Student: An arginine sits just inside the N-terminus of this target, an HPr family phosphocarrier protein from Eubacteriales. How does the nanobody meet it?

The target sequence: MRQFSYKVNDKLGIHARPANALAKMAKKYECRIELKKGNEGVDMKKMMAMMKLNIHCGEAVQVVLEGADEDKAYSEVSEYFQNNI

The starting nanobody, numbered sequentially: QVQLQESGGGLVQAGGSLRLSCAASGHTSSIKAIGWFRQAPGKEREFVGAIHWNKDLTSYADSVKDRFTISRDNAKNTVYLEMNNLKPEDTAVYYCAAQVRSSVISYDASEYQYWGQGTQVTVSS

Modelled complex:
Amino acid sequence: MRQFSYKVNDKLGIHARPANALAKMAKKYECRIELKKGNEGVDMKKMMAMMKLNIHCGEAVQVVLEGADEDKAYSEVSEYFQNNI
Amino acid sequence: QVQLQESGGGLVQAGGSLRLSCAASGHTSSIKAIGWFRQAPGKEREFVGAIHWNKDLTSYADSVKDRFTISRDNAKNTVYLEMNNLKPEDTAVYYCAAQVRSSVISYDASEYQYWGQGTQVTVSS
Repeated sequence: MRQFSYKVNDKLGIHARPANALAKMAKKYECRIELKKGNEGVDMKKMMAMMKLNIHCGEAVQVVLEGADEDKAYSEVSEYFQNNI
Repeated sequence: QVQLQESGGGLVQAGGSLRLSCAASGHTSSIKAIGWFRQAPGKEREFVGAIHWNKDLTSYADSVKDRFTISRDNAKNTVYLEMNNLKPEDTAVYYCAAQVRSSVISYDASEYQYWGQGTQVTVSS
């Protein structure tokens, strides 16, 4: 299991464009990838589920990755967050 | 080239409180986050919590949530771990560690490049 937290920097939060990019990225991996806001978590492979979290600029989120390919997923997903979100 | 020094460990009774300090020196401009980890005898090192060096972001393991607080004093390059309502299960060597390669706060010890030598915390019943 791999985990990280991040404070969202994008002025629009996690809106449709980054949600779509994350979903496409996450679908490449077999591991479970969860995006959490507080106690509420959703499957990162589901674009609409992430949009329903209503993550705004300045909010903290947590990502949980668990599965055989979790290390590769962690590297790509965490890099996307720090460069695009 | 970051040096970390923990202090403030000791013996405390269950229900008590203790504050640990992590003083950073050397190339501190490279620090992205300071994490606290602990290791009890015969157990793997586990994440306790972390604070971003420059942003308002803290994260905690579920086992210490609401009992432990991490803060920093930017003027002293020092991070604190305030431990309240201590339990015998909290007995461990506590380490601070610095993450310098990523601006996400990782829960994984492998993502931290610099480590202190540790300070013993013992909680007696």

Tutor: That is target Arg2, salt-bridged to binder Asp108 and Glu111. The binder's CDR3 pairs with the strand that follows and reaches the target helix bearing Tyr74, Ser78 and Gln82, while CDR2 meets target Ser5 to Lys7. All structures and outcomes here come from computation, not an assay.

Student: Each trial alters the best design so far. Does L57S/I105V/D108E gain binding?

Tutor: No, a large loss is predicted. Binder Ser57 loses target Tyr6, and Glu108, though still acidic, no longer salt-bridges target Arg2. Val105 keeps its backbone pairing. The blame cannot be apportioned.

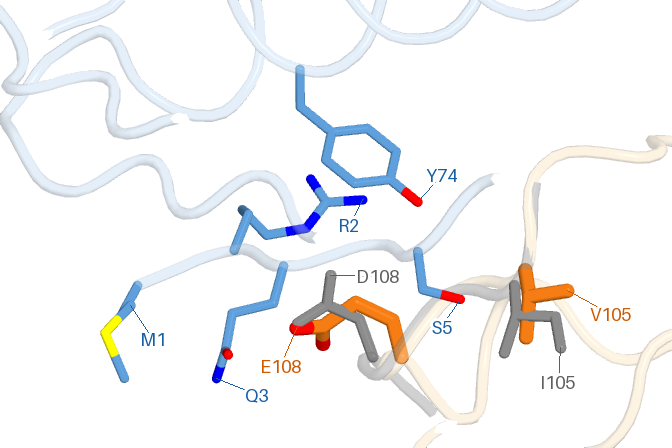
D108E and I105V near target Arg2 and Ser5, with old side chains gray, new ones orange and target residues blue. Each close-up shows one of several predicted models, with close polar atoms joined by dashes; some don't hold up in repeat predictions, and the text doesn't count them.

Student: Your call on E111H: keep, cut or indifferent?

Tutor: Keep; predicted binding improves, so it carries forward. Binder His111 still rests against target Tyr74 but gives up the salt bridge to Arg2. The contacts don't explain the gain.

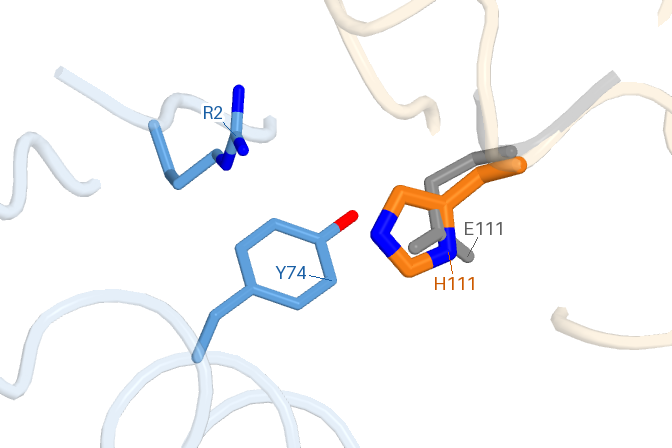
E111H with target Arg2 and Tyr74.

Student: Does D56E/S103Y disrupt association?

Tutor: Yes, in the model. Binder Glu56 loses the backbone hydrogen bond to target Lys7, while Tyr103 retains serine's backbone bond to target Gln82.

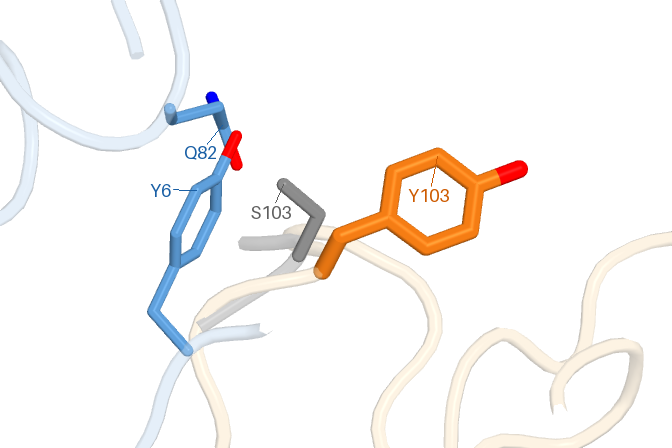
S103Y with target Tyr6 and Gln82.

Student: Is I105L favourable or unfavourable?

Tutor: Unfavourable, as computed. The binder sits differently, and its Leu105 backbone bonds to target Tyr74 instead of pairing with Ser5. Isoleucine and valine both preserve that pairing, perhaps because beta-branched residues suit an extended strand.

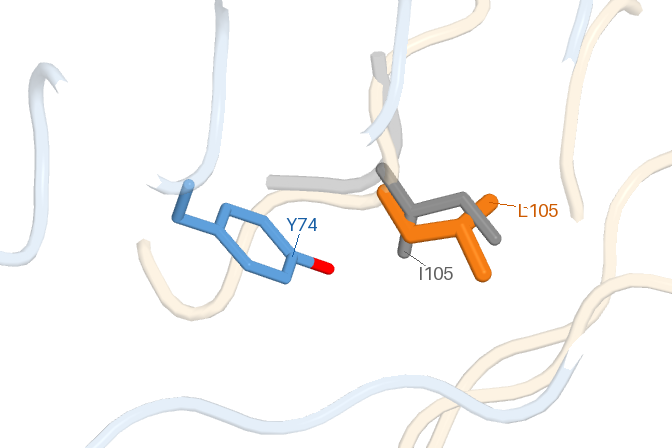
I105L with target Tyr74, the old binder laid onto the new pose.

Student: Is S103Y alone a gain-of-binding variant?

Tutor: No, it is predicted to lose binding. The backbone bond to target Gln82 persists. Binder Leu57 and Tyr107 gain contact with target Ser5, but Asp56 loses its bond to target Lys7, which may be the cost.

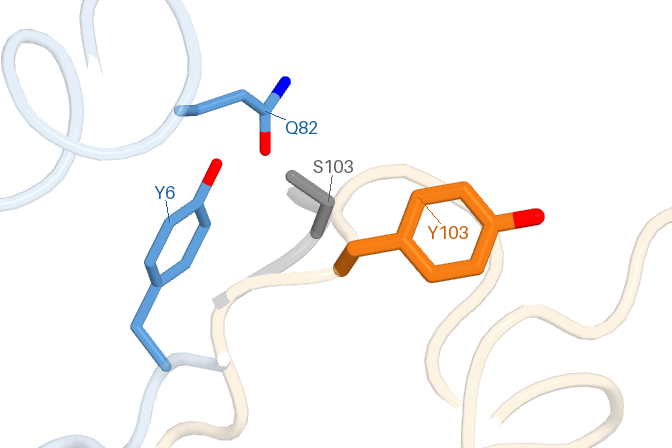
S103Y beside target Tyr6 and Gln82.

Student: Keep or cut V100I/S103P/D108S?

Tutor: Cut; predicted binding falls sharply, with no reliable placement of the binder. Its Val100 had no lasting target contact. Proline constrains the backbone that bonded to target Gln82, and serine removes the charge facing target Arg2; either might hurt.

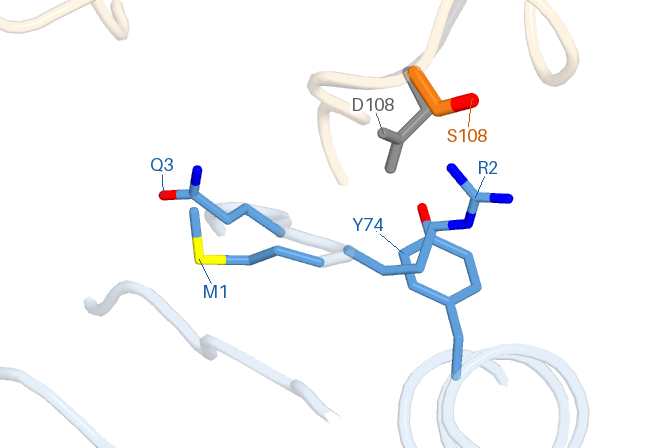
D108S near target Arg2 and Gln3, the variant laid onto the earlier pose.

Student: Does K55Q/S103Y/Y107W disrupt association?

Tutor: No, modelled association improves, and all three carry forward. Binder Trp107 keeps tyrosine's backbone pairing with target Gln3 and its contacts with Gln3 and Phe4, while also reaching Gln62 and hydrogen-bonding to Ser5. Binder Gln55 stays off the target, and Tyr103 still bonds to target Gln82. The larger ring plausibly helps, but is not isolated.

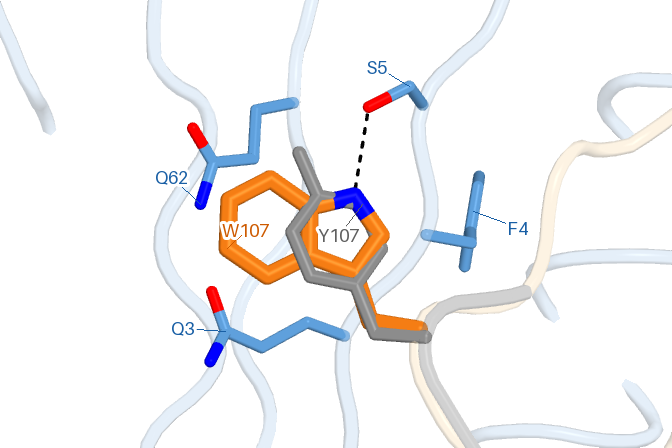
Y107W with target Gln3, Phe4, Ser5 and Gln62.

Student: Is S59R/S102N/D108N favourable?

Tutor: It is computed to be strongly unfavourable, leaving the binding mode uncertain. The replaced binder serines hydrogen-bonded to target Ser5 and Gln82, and asparagine lacks the charge Asp108 offered target Arg2. Any of these could matter.

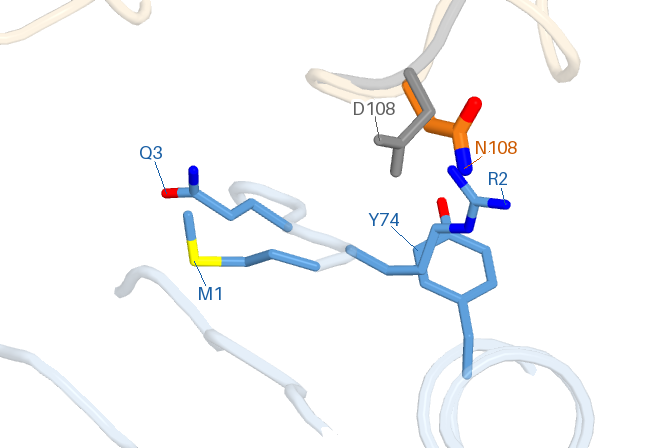
D108N near target Arg2 and Gln3, the variant laid onto the earlier pose.

Student: Does Y103F/D108Y/H111G gain binding?

Tutor: No, the predicted loss is large. Binder Phe103 only grazes target Tyr6 and Gln82, and Tyr108 touches target Arg2 without a salt bridge. Target Tyr74 loses both its contact with binder residue 111 and its hydrogen bond from Ser106.

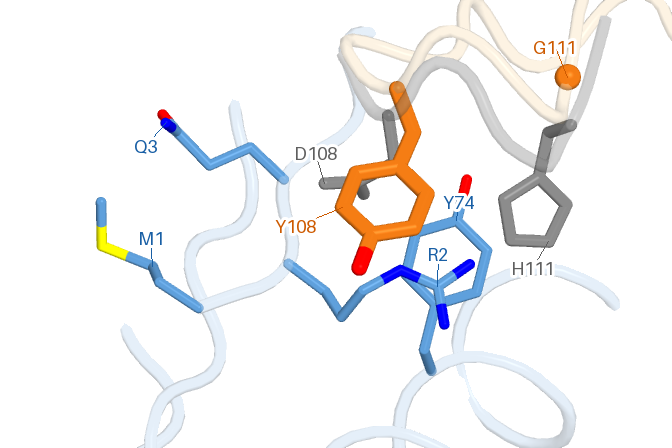
D108Y and H111G with target Arg2 and Tyr74.

Student: What is your call on D108L?

Tutor: Cut; predicted binding is much worse. Binder Leu108 still lies against target Arg2, but forms neither the salt bridge nor aspartate's hydrogen bond to the target Gln3 backbone. This lone replacement suggests that filling the space cannot substitute for those polar interactions.

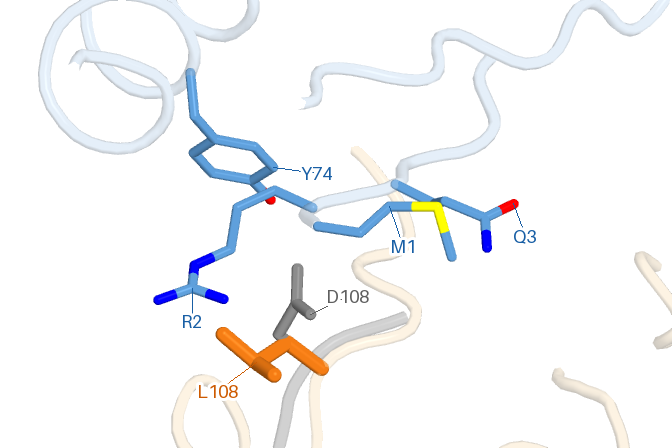
D108L with target Arg2 and Gln3.

Student: Does H52S/H111E disrupt association?

Tutor: No, it is predicted to promote it, and both carry forward. Binder Glu111 regains the salt bridge to target Arg2 and stays against Tyr74. Neither residue at binder position 52 holds a target contact. Since the opposite change at 111 helped earlier, either the surroundings matter or Ser52 acts indirectly.

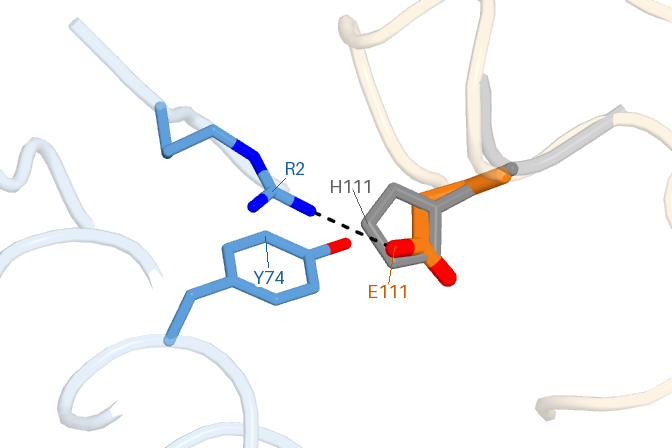
H111E with target Arg2 and Tyr74.

Student: Is V104K favourable or unfavourable?

Tutor: Very unfavourable in the prediction, which finds no dependable docking arrangement. Binder Val104 nestled among target Phe4, Tyr6 and Ser78, between strand and helix. A long, charged side chain probably suits that largely aromatic hollow poorly.

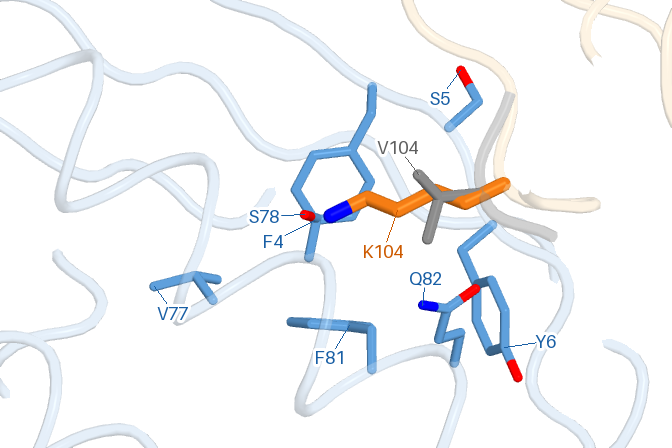
V104K near target Phe4, Tyr6 and Ser78, the variant laid onto the earlier pose.

Student: Should V104Q/D108S count as a gain of binding?

Tutor: No, a large loss is expected. Binder Gln104 keeps valine's neighbours, reaches target Gln82 and bonds to the Ser78 backbone, but binder Tyr103 loses its bond to Gln82. Binder Ser108 offers target Arg2 a hydrogen bond in place of the salt bridge. Either replacement could be responsible.

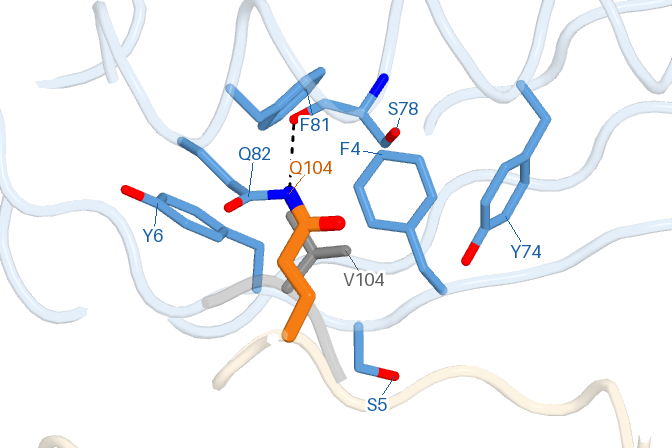
V104Q with target Phe4, Tyr6, Ser78 and Gln82.

Student: Keep or cut D56N/L57V/S110A?

Tutor: Cut; modelled binding worsens. Binder Asn56 leaves target Lys7, and the shorter Val57 touches only Lys7, where leucine also covered Ser5 and Tyr6. Binder Ala110 loses a faint contact with target Arg2. Thinner CDR2 coverage may explain it.

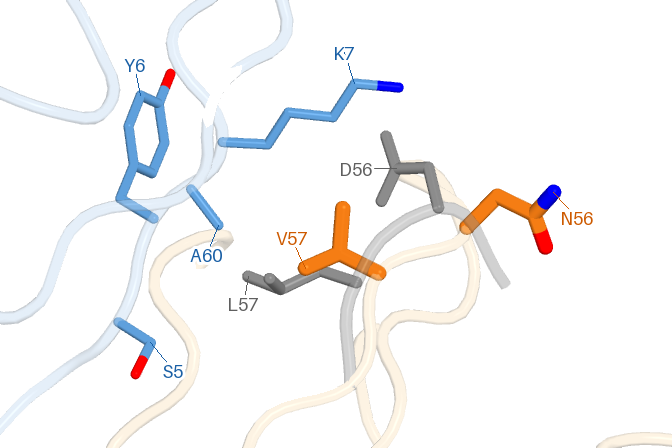
L57V and D56N with target Ser5, Tyr6 and Lys7.

Student: Does S59F/V104L/S110R disrupt association?

Tutor: Yes, severely, by prediction. Binder Phe59 trades a hydrogen bond to target Ser5 for contact with Ser5 and Gln62, and Leu104 extends to target Gln82. Binder Arg110 salt-bridges target Asp71 but brings positive charge beside Arg2, where repulsion may contribute.

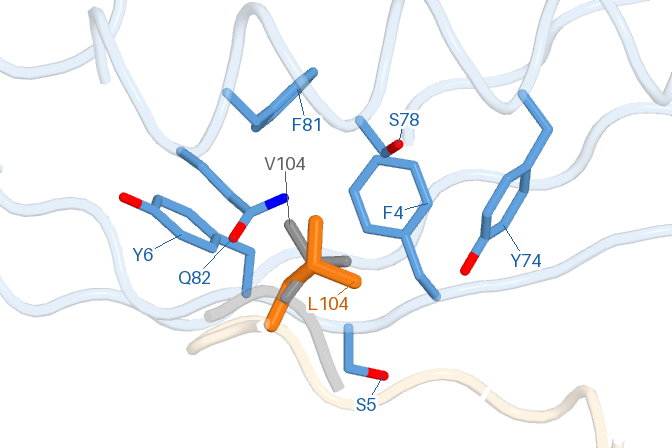
V104L with target Phe4, Tyr6, Ser78 and Gln82.

Student: Is D56H/L57Y/V104I favourable?

Tutor: It is predicted to be highly unfavourable. Binder His56 loses target Lys7, although Tyr57 hydrogen-bonds to the target backbone at Ser5 and Tyr6. Binder Ile104 touches target Gln82 instead of Ser78. The hollow may fit valine closely, but this trial cannot establish that.

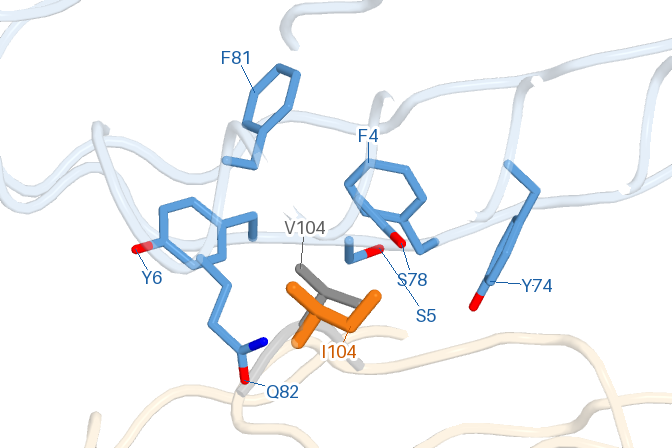
V104I with target Phe4, Tyr6, Ser78 and Gln82.

Student: Does I105S/W107A gain binding?

Tutor: No, computed binding drops steeply. Both binder positions keep their backbone pairing, but Ala107 loses target Phe4, Gln62 and the Ser5 hydrogen bond. Binder Ser59 also lets go of Ser5, while Gln55 gains bonds to target Lys7. Strand pairing alone seems insufficient.

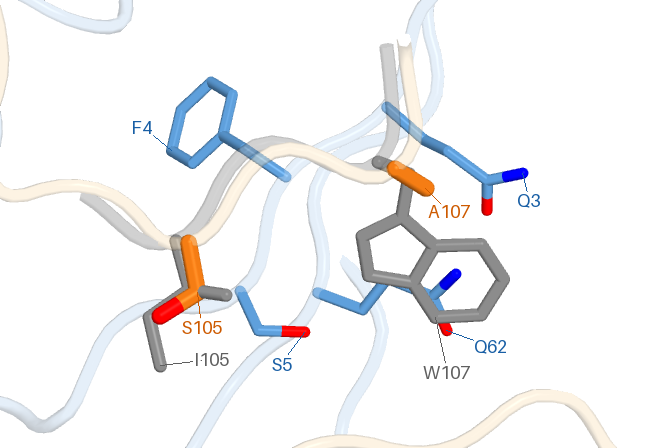
W107A and I105S with target Gln3, Phe4, Ser5 and Gln62.

Student: And your call on W107Q?

Tutor: Cut; predicted binding worsens greatly. Binder Gln107 still pairs with and touches target Gln3, but loses Phe4, Ser5 and Gln62. With the replacement isolated, the broad aromatic ring looks important for covering this strand surface.

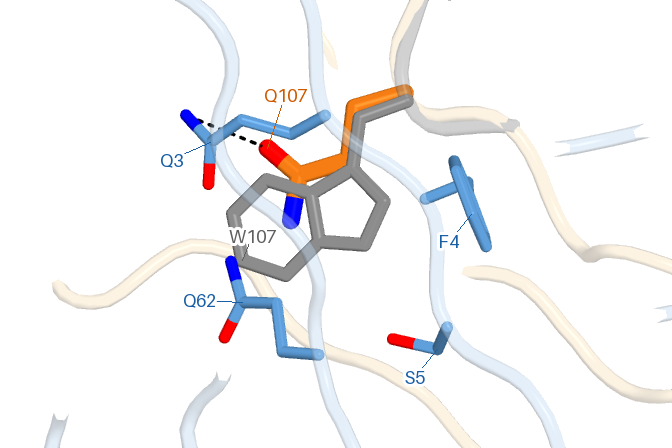
W107Q with target Gln3, Phe4, Ser5 and Gln62.

Student: Which design comes out best overall?

Tutor: The one carrying H52S/K55Q/S103Y/Y107W, with Glu111 restored. It is predicted to bind far better than the start, with a confidently modelled interface.

Its sequence: QVQLQESGGGLVQAGGSLRLSCAASGHTSSIKAIGWFRQAPGKEREFVGAISWNQDLTSYADSVKDRFTISRDNAKNTVYLEMNNLKPEDTAVYYCAAQVRSYVISWDASEYQYWGQGTQVTVSS

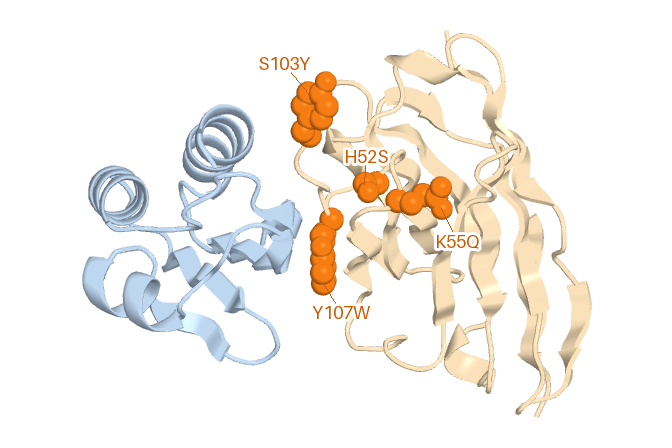
The final complex, target pale blue and binder pale orange, with side chains that differ from the start as orange spheres.

Student: So what does this target want from a binder?

Tutor: The predictions favour a CDR3 that pairs with target Gln3 and Ser5 through binder positions 107 and 105, with a large aromatic at 107 and isoleucine at 105. They favour aspartate at binder 108 facing target Arg2, and a compact valine at 104 among target Phe4, Tyr6 and Ser78. Binder 111 accepts glutamate or histidine against target Tyr74, depending on context.

Around that core, the best design keeps binder Asp56 and Leu57 over target Lys7, and serines at 59, 102 and 106 bonded to target Ser5, Gln82 and Tyr74, though none is tested alone. The predictions argue most directly against lysine at binder 104, leucine at 105 or 108, and glutamine at 107. More tentatively, they disfavour anything larger than valine at 104, smaller residues at 57, and positive charge beside target Arg2.